Side-chain swaps in a nanobody against a VapC toxin

The target is a type II toxin-antitoxin system VapC family toxin from Isoptericola.

Target sequence: MTAVVDASILAEYLVGSDAGMTARRHFAAHDSDLHAPDHAFIEVMTVLRGWDLGGHVPSARLGSALEDLSIVPLRRWPVDRLRGRIWALRQNISAYDAGYIALAEQLDASLLTADRHLERAAERFSPCAVELIAASTGR

Starting nanobody, numbered sequentially like the target: QVQLAESGGGLVQPGGSLRLSCSASGGNFDLIIFGWYRQAPGKQRELVASIGTPRNDRTNYADSVKGRFTISRDNVEKRVYLEMNNLKPEDTAVYYCNAIFDFGDYWGQGTQVTVSS

Predicted complex (target, then binder):
Amino acid sequence: MTAVVDASILAEYLVGSDAGMTARRHFAAHDSDLHAPDHAFIEVMTVLRGWDLGGHVPSARLGSALEDLSIVPLRRWPVDRLRGRIWALRQNISAYDAGYIALAEQLDASLLTADRHLERAAERFSPCAVELIAASTGR
Amino acid sequence: QVQLAESGGGLVQPGGSLRLSCSASGGNFDLIIFGWYRQAPGKQRELVASIGTPRNDRTNYADSVKGRFTISRDNVEKRVYLEMNNLKPEDTAVYYCNAIFDFGDYWGQGTQVTVSS
Repeated sequence: MTAVVDASILAEYLVGSDAGMTARRHFAAHDSDLHAPDHAFIEVMTVLRGWDLGGHVPSARLGSALEDLSIVPLRRWPVDRLRGRIWALRQNISAYDAGYIALAEQLDASLLTADRHLERAAERFSPCAVELIAASTGR
Repeated sequence: QVQLAESGGGLVQPGGSLRLSCSASGGNFDLIIFGWYRQAPGKQRELVASIGTPRNDRTNYADSVKGRFTISRDNVEKRVYLEMNNLKPEDTAVYYCNAIFDFGDYWGQGTQVTVSS
């Protein structure tokens, strides 16, 4: 069982939120065969920054999340390898979201996300399997 | 590394039906995600329908074709089909077969569908 994770669910996992606890159980059930495109890492830091500035998560927990990001056992993929598919999706899906969808398509994987916009885009424009875990932080 | 050939296009009256076919060679057919796109003159290429691998056997349709078009795959004959029913003049376009495989994004040369009275 192969999964692609986006920044939204990865951030929830790293801070140990309710959505992150649910994601942890999904990861364990899938034998931790997790993948992400390289841009996910910048996006995770963007999410964590927003939570810090918004006061949604204690700064100490965010510091720990950043340390844990470096050791999350997931395979990273260069975004350039996905460029043709990202471009094919451009009329309806942002390049950021298309990167996650394209990787899930290429790996025949489930896309795991806490972002309803990404889930809807995948369901509408791609046959890839999508699993939505409702966000529990900062909304 | 995947080569695609479309067939089945043509001229048809409004309300008529056509079946497009796409043969695929190269790669591993069971690992290919297929799609049909179309492009009318002066317009952008748009998704019509897509279908996953046999393991992930999901389909998608553009809102404008739901209930009228059906995508399918024949894993024995290694073909992908688009059944188009109740055709309308606005369905007039060049239809392209698309394949996603092993980090490649492959396209056929297209087949013309013209719906006119």

All structures and outcomes described here are a model's predictions, plausible but untested by experiment.

Round 1 makes the swaps S50M/R55K in the nanobody's CDR2. S50 rests against the target's P127, while R55 forms a salt bridge with the target's D108 and hydrogen-bonds to its backbone. Predicted affinity is essentially unchanged, so the starting design remains the incumbent, the best so far. M50 reaches the target's R85 as well as P127, but K55 only grazes D108. A gain and a loss may cancel.

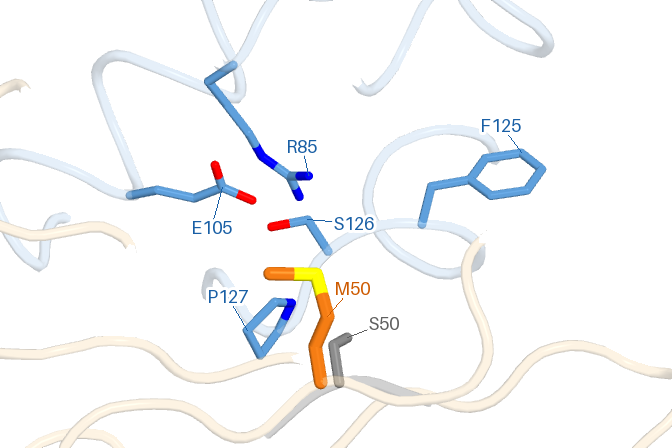
S50M near target R85 and P127, with the old side chain gray, the new one orange and target residues blue. Throughout, dashed lines are the polar contacts of just the one model drawn; the discussion ignores those that don't recur across predictions.

Round 2 tries N56V/F103M. N56, in CDR2, skims the target's D108 and P127 to A129. F103, in CDR3, nestles among the target's W77, R81, L82 and Q106. The variant is a poorer predicted binder and is dropped. The model cannot place it confidently, so its contacts are unknown, but flexible methionine may fill this pocket less well than a flat ring.

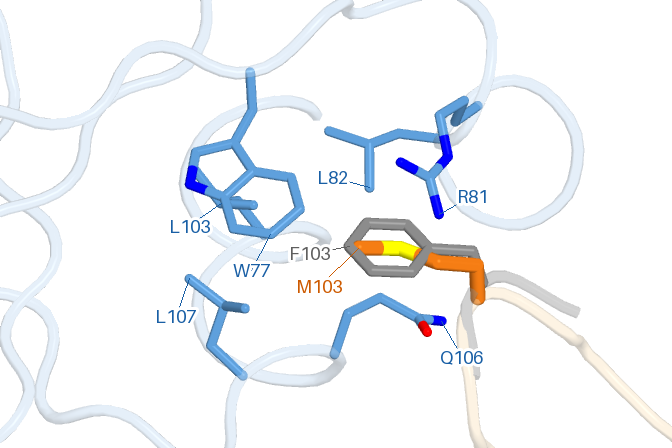
F103M among target W77, R81, L82 and Q106.

Round 3 combines I33L/S50M/D105F. I33, in CDR1, lies against the target's E105 and P127, S50 against P127, and D105, in CDR3, against the target's G84. Predicted affinity increases greatly, and this design becomes the incumbent. L33 keeps the same partners, M50 adds R85, and F105 spreads over the target's G84, R85 and A88. Nanobody I100 and G104 also gain contacts with the target's Q106, while framework Q44 and L47 lose their packing. Covering a helix's small residues with a ring probably costs less than stripping water from an aspartate, though no swap can be credited alone.

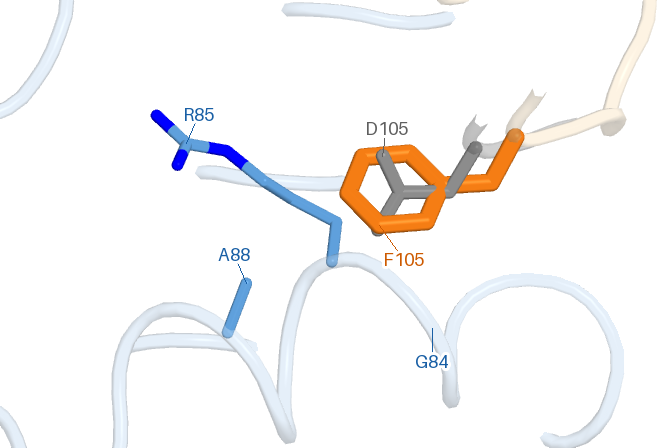
D105F beside target G84, R85 and A88.

Round 4 introduces M50L/D102Q. M50 leans on the target's R85 and P127, and the backbone of D102, in CDR3, hydrogen-bonds to the target's R81. Predicted affinity is much lower, and the incumbent stays. No reliable pose emerges. Branched leucine may lack methionine's reach, or glutamine may disturb the loop.

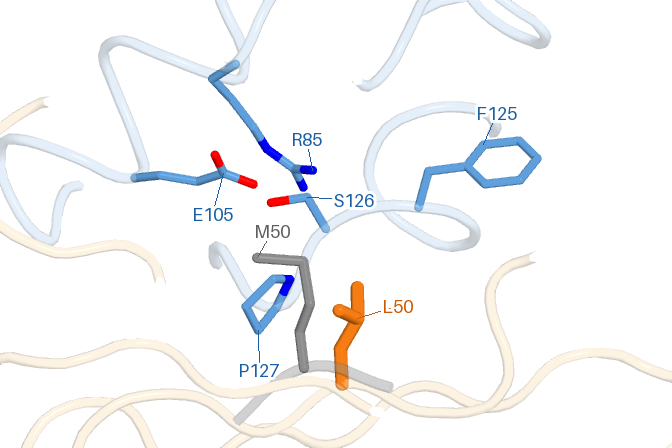
M50L near target R85 and P127.

In round 5 the swaps are N56D/F105D. N56 brushes the target's D108, and F105 covers the target's G84, R85 and A88. The result, a far poorer predicted binder with no dependable pose, is discarded. Restoring aspartate at 105 presumably gives up the ring's packing, while a negative charge at 56 could repel D108.

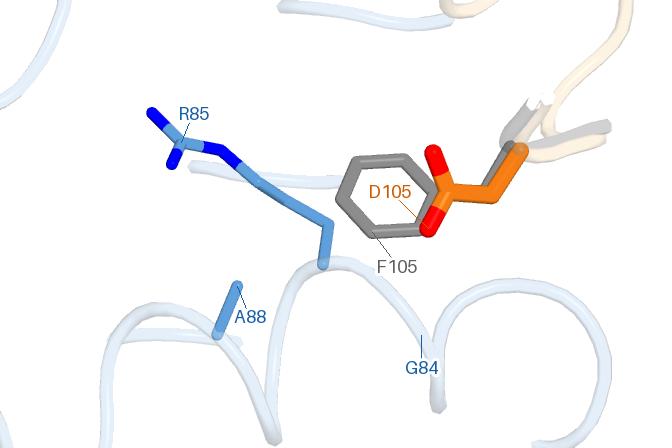
F105D at target G84, R85 and A88, overlaid on the earlier pose.

Round 6 tests G52I/R58P/F103L. In CDR2, G52 just meets the target's P127, and R58 lies along P127 and A129. F103's pocket now includes the target's L103 and L107. Predicted affinity decreases sharply, leaving the incumbent in place. The binding geometry is uncertain, and each swap is suspect: isoleucine adds bulk, proline restricts the backbone, and leucine offers less surface than phenylalanine.

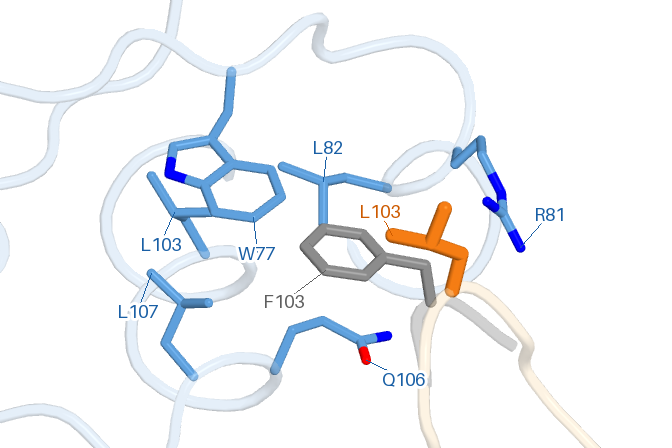
F103L among target W77, L82, L103 and L107, overlaid on the earlier pose.

Round 7 pairs R55K/D57G in CDR2. R55 still holds the target's D108 by a salt bridge and a hydrogen bond, whereas D57 has no lasting target contact. This is a better predicted binder and takes over as incumbent. K55 hardly meets D108 and G57 makes no stable contact, so the contacts do not explain the gain. Glycine might relax the loop; in any case, the salt bridge appears dispensable.

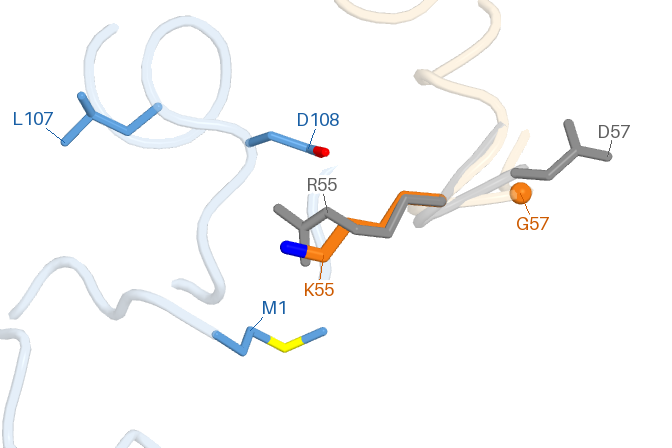
R55K/D57G with target M1, L107 and D108.

Round 8 alters both contacting CDR3 rings with F103H/F105L. F103 occupies the pocket by the target's W77 and L82, and F105 lies over the target's G84 and A88. Predicted affinity is far lower, and the pair is rejected. The model settles on no pose. Histidine may be too polar for the pocket, and leucine too small to cover the helix.

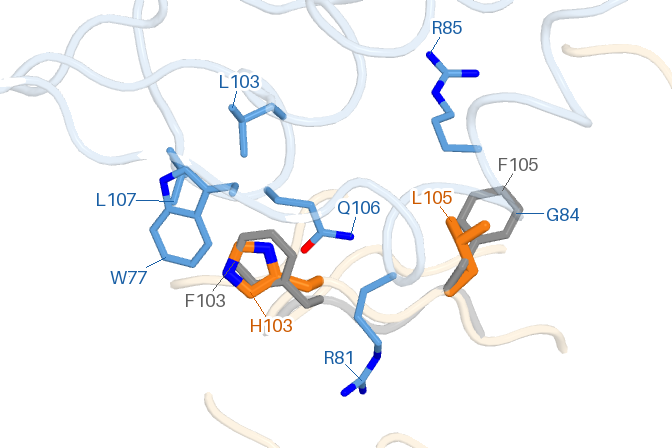
F103H/F105L near target W77, R81, G84 and R85, overlaid on the earlier pose.

Round 9 brings L33Y/G52W. L33 contacts the target's E105 and P127, and G52 sits at the edge of P127. Predicted affinity decreases steeply, so the incumbent stands. Without a trustworthy pose the cause is uncertain, but two large rings could overcrowd the space around the proline.

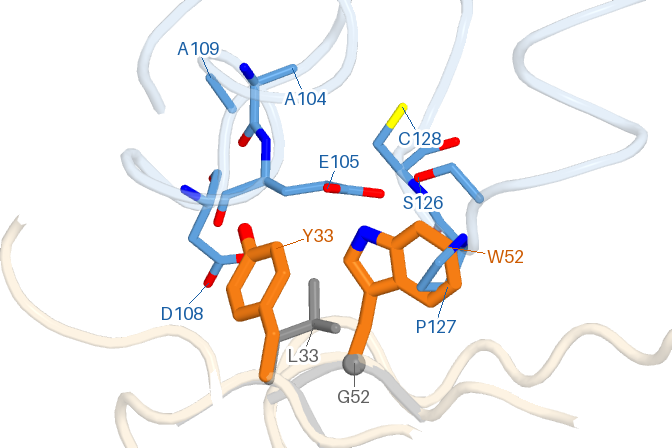
L33Y/G52W near target E105, D108 and P127, overlaid on the earlier pose.

Round 10 makes N56Y/R58F. In the incumbent, N56 hydrogen-bonds to the backbone of the target's P127, and R58 runs past P127 and A129. The variant is a much poorer predicted binder and is set aside. It has no convincing placement; rigid rings may suit this target loop less well than slimmer polar side chains.

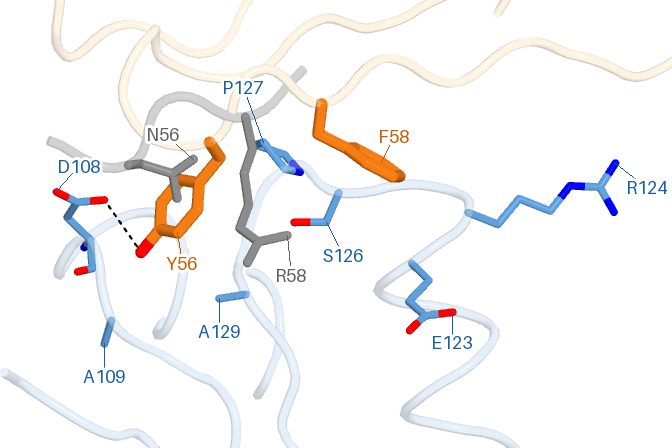
N56Y/R58F near target D108, P127 and A129.

Round 11 applies I100Y/F103H to CDR3. I100 sits against the target's R85, E105 and Q106, beside the pocket that holds F103. Predicted affinity is again far lower, and neither swap is kept. The pose is unresolved. Tyrosine may be too large for its slot, and histidine again brings polarity into a largely nonpolar pocket.

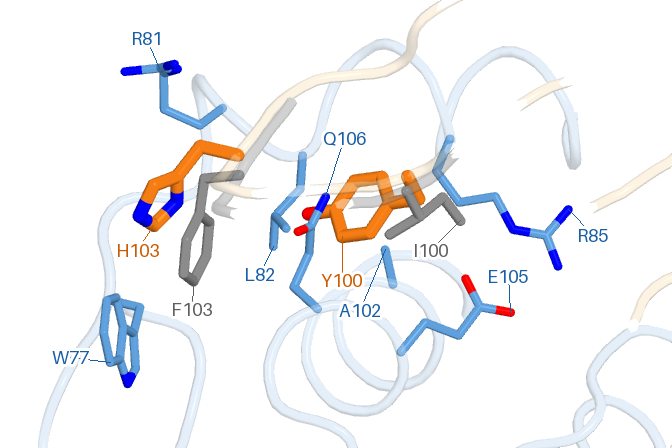
I100Y/F103H near target W77, L82, R85 and Q106, overlaid on the earlier pose.

Round 12 tries L31E/F101Y. L31, in CDR1, makes no persistent target contact, and F101, in CDR3, only grazes the target's Q106. Predicted affinity increases, making this the new incumbent. E31 likewise stays clear and Y101 still grazes Q106, so the contacts offer no explanation. More polar side chains may simply suit positions outside the packed interface.

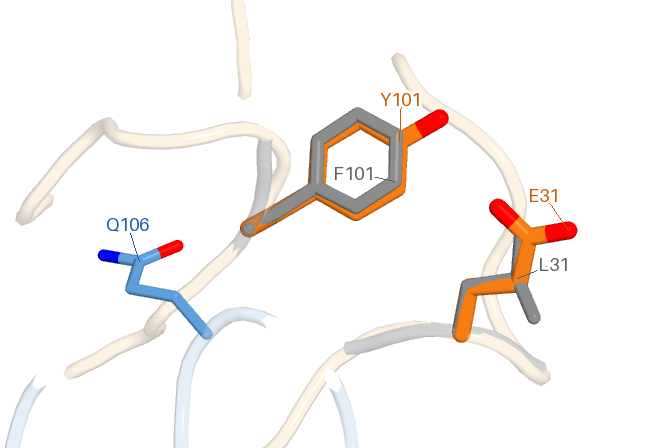
L31E/F101Y with target Q106.

Round 13 combines G52W/F103G. G52 borders the target's P127, and F103 fills the pocket lined by the target's W77, L82, L103 and L107. This far poorer predicted binder is not carried forward. No clear pose is found. Glycine would leave the pocket empty, and tryptophan may again crowd P127.

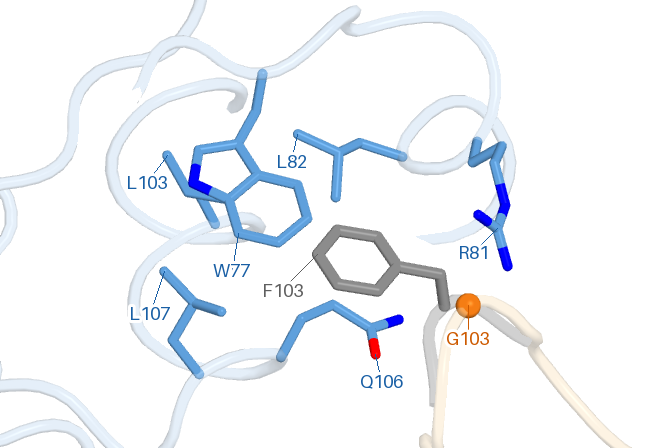
F103G at target W77, L82, L103 and L107, overlaid on the earlier pose.

In round 14 the swaps are N56P/R58K/G104F. N56 lightly touches the target's D108 and P127 to A129, R58 contacts P127 and A129, and the backbone of G104, in CDR3, hydrogen-bonds to the target's Q106. Predicted affinity decreases greatly, and the incumbent holds. The placement is unreliable. Adding proline and removing glycine both restrict backbone shape, which could distort either loop.

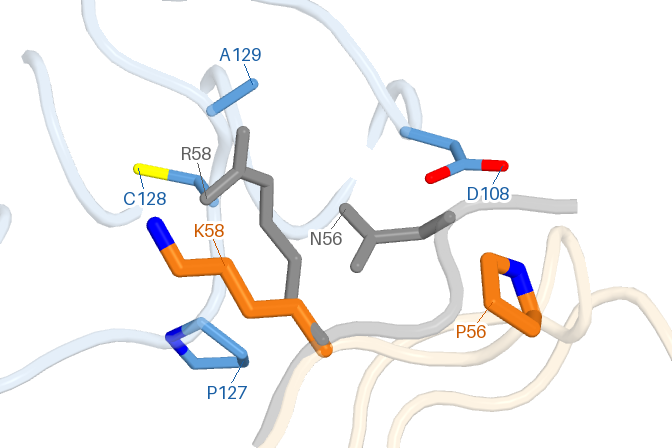
N56P/R58K near target D108, P127 and A129, overlaid on the earlier pose.

Round 15 tests R58S/Y101F/F103D. R58 meets the target's P127 and A129, Y101 brushes the target's Q106, and F103 sits in its pocket. Predicted affinity is much lower, so all three are dropped. There is no secure pose. Phenylalanine at 101 was compatible with earlier poses, so burying a charge at 103 or shortening 58 is the likelier cause.

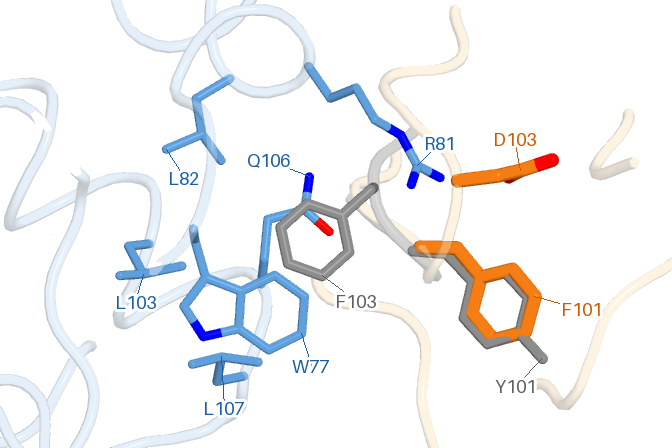
Y101F/F103D near target W77, L82 and Q106, overlaid on the earlier pose.

Round 16 makes I100V/D102S. I100 contacts the target's R85, E105 and Q106, and D102's backbone bonds to the target's R81. The variant is a far poorer predicted binder, and the incumbent remains. V100 keeps E105 and Q106 but loses R85, while S102 loses the hydrogen bond and merely skims Q106. Valine is probably too short, and aspartate may have helped position the loop beside the positively charged R81.

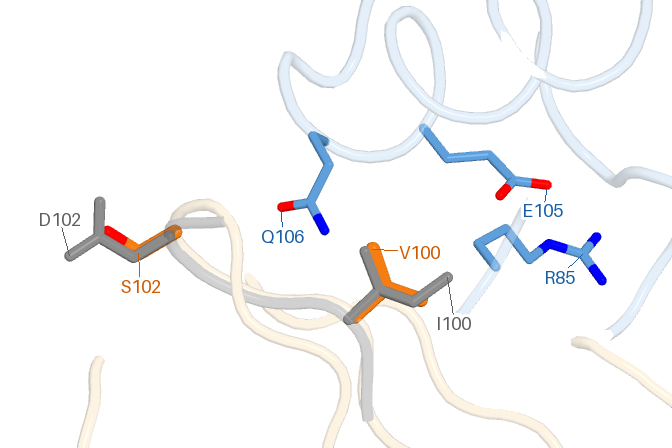
I100V/D102S near target R85, E105 and Q106.

Round 17 introduces I51N/Y101T/G104D. I51, in CDR2, scarcely touches the target's P127, Y101 grazes the target's Q106, and G104's backbone bonds to Q106. Predicted affinity decreases markedly, and the variant is rejected without a credible pose. Position 104 may have no room for a side chain, or asparagine at 51 may weaken the nanobody's own packing.

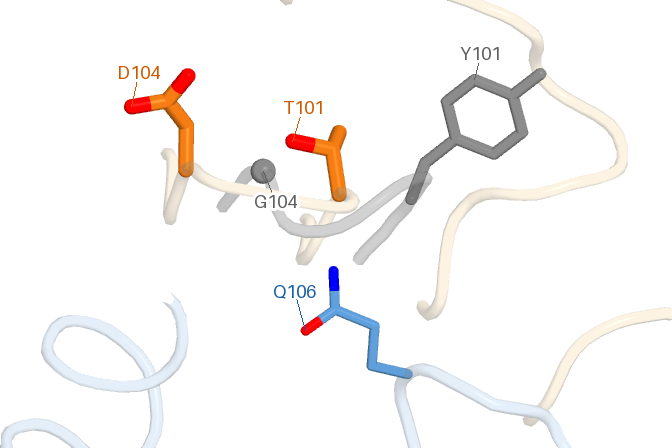
Y101T/G104D beside target Q106.

The best design is the incumbent from round 12, a far better predicted binder than the start, with a confidently modelled interface. It carries L31E/I33L/S50M/R55K/D57G/F101Y/D105F.

Final sequence: QVQLAESGGGLVQPGGSLRLSCSASGGNFDEILFGWYRQAPGKQRELVAMIGTPKNGRTNYADSVKGRFTISRDNVEKRVYLEMNNLKPEDTAVYYCNAIYDFGFYWGQGTQVTVSS

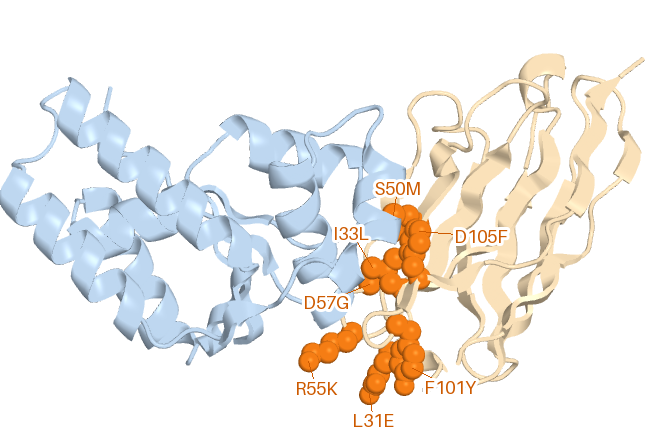
The final complex, with the target pale blue, the nanobody pale orange and side chains that differ from the start as orange spheres.

The predictions favor a CDR3 that lays nonpolar side chains against the target's helices: F103 in the pocket of W77, R81, L82, L103, Q106 and L107, F105 over G84, R85 and A88, and I100 reaching R85. Nanobody D102 and G104 supply backbone hydrogen bonds to the target's R81 and Q106.

Around the target's P127, the favored nanobody has medium-sized nonpolar L33 and M50, tiny G52 and long R58. Polar contacts complete the interface, with nanobody Y37, Q44, T53 and D63 meeting the target's R85, R90, D108 and R124, respectively, and nanobody N60 bonding to the backbone of the target's E123 and R124. These positions were never varied.

The predictions argue against smaller or polar replacements for the nanobody's rings at 103 and 105, bulk at 52, any side chain at 104, and prolines or rings at 56 and 58. Because swaps always came in groups, these are patterns rather than isolated effects.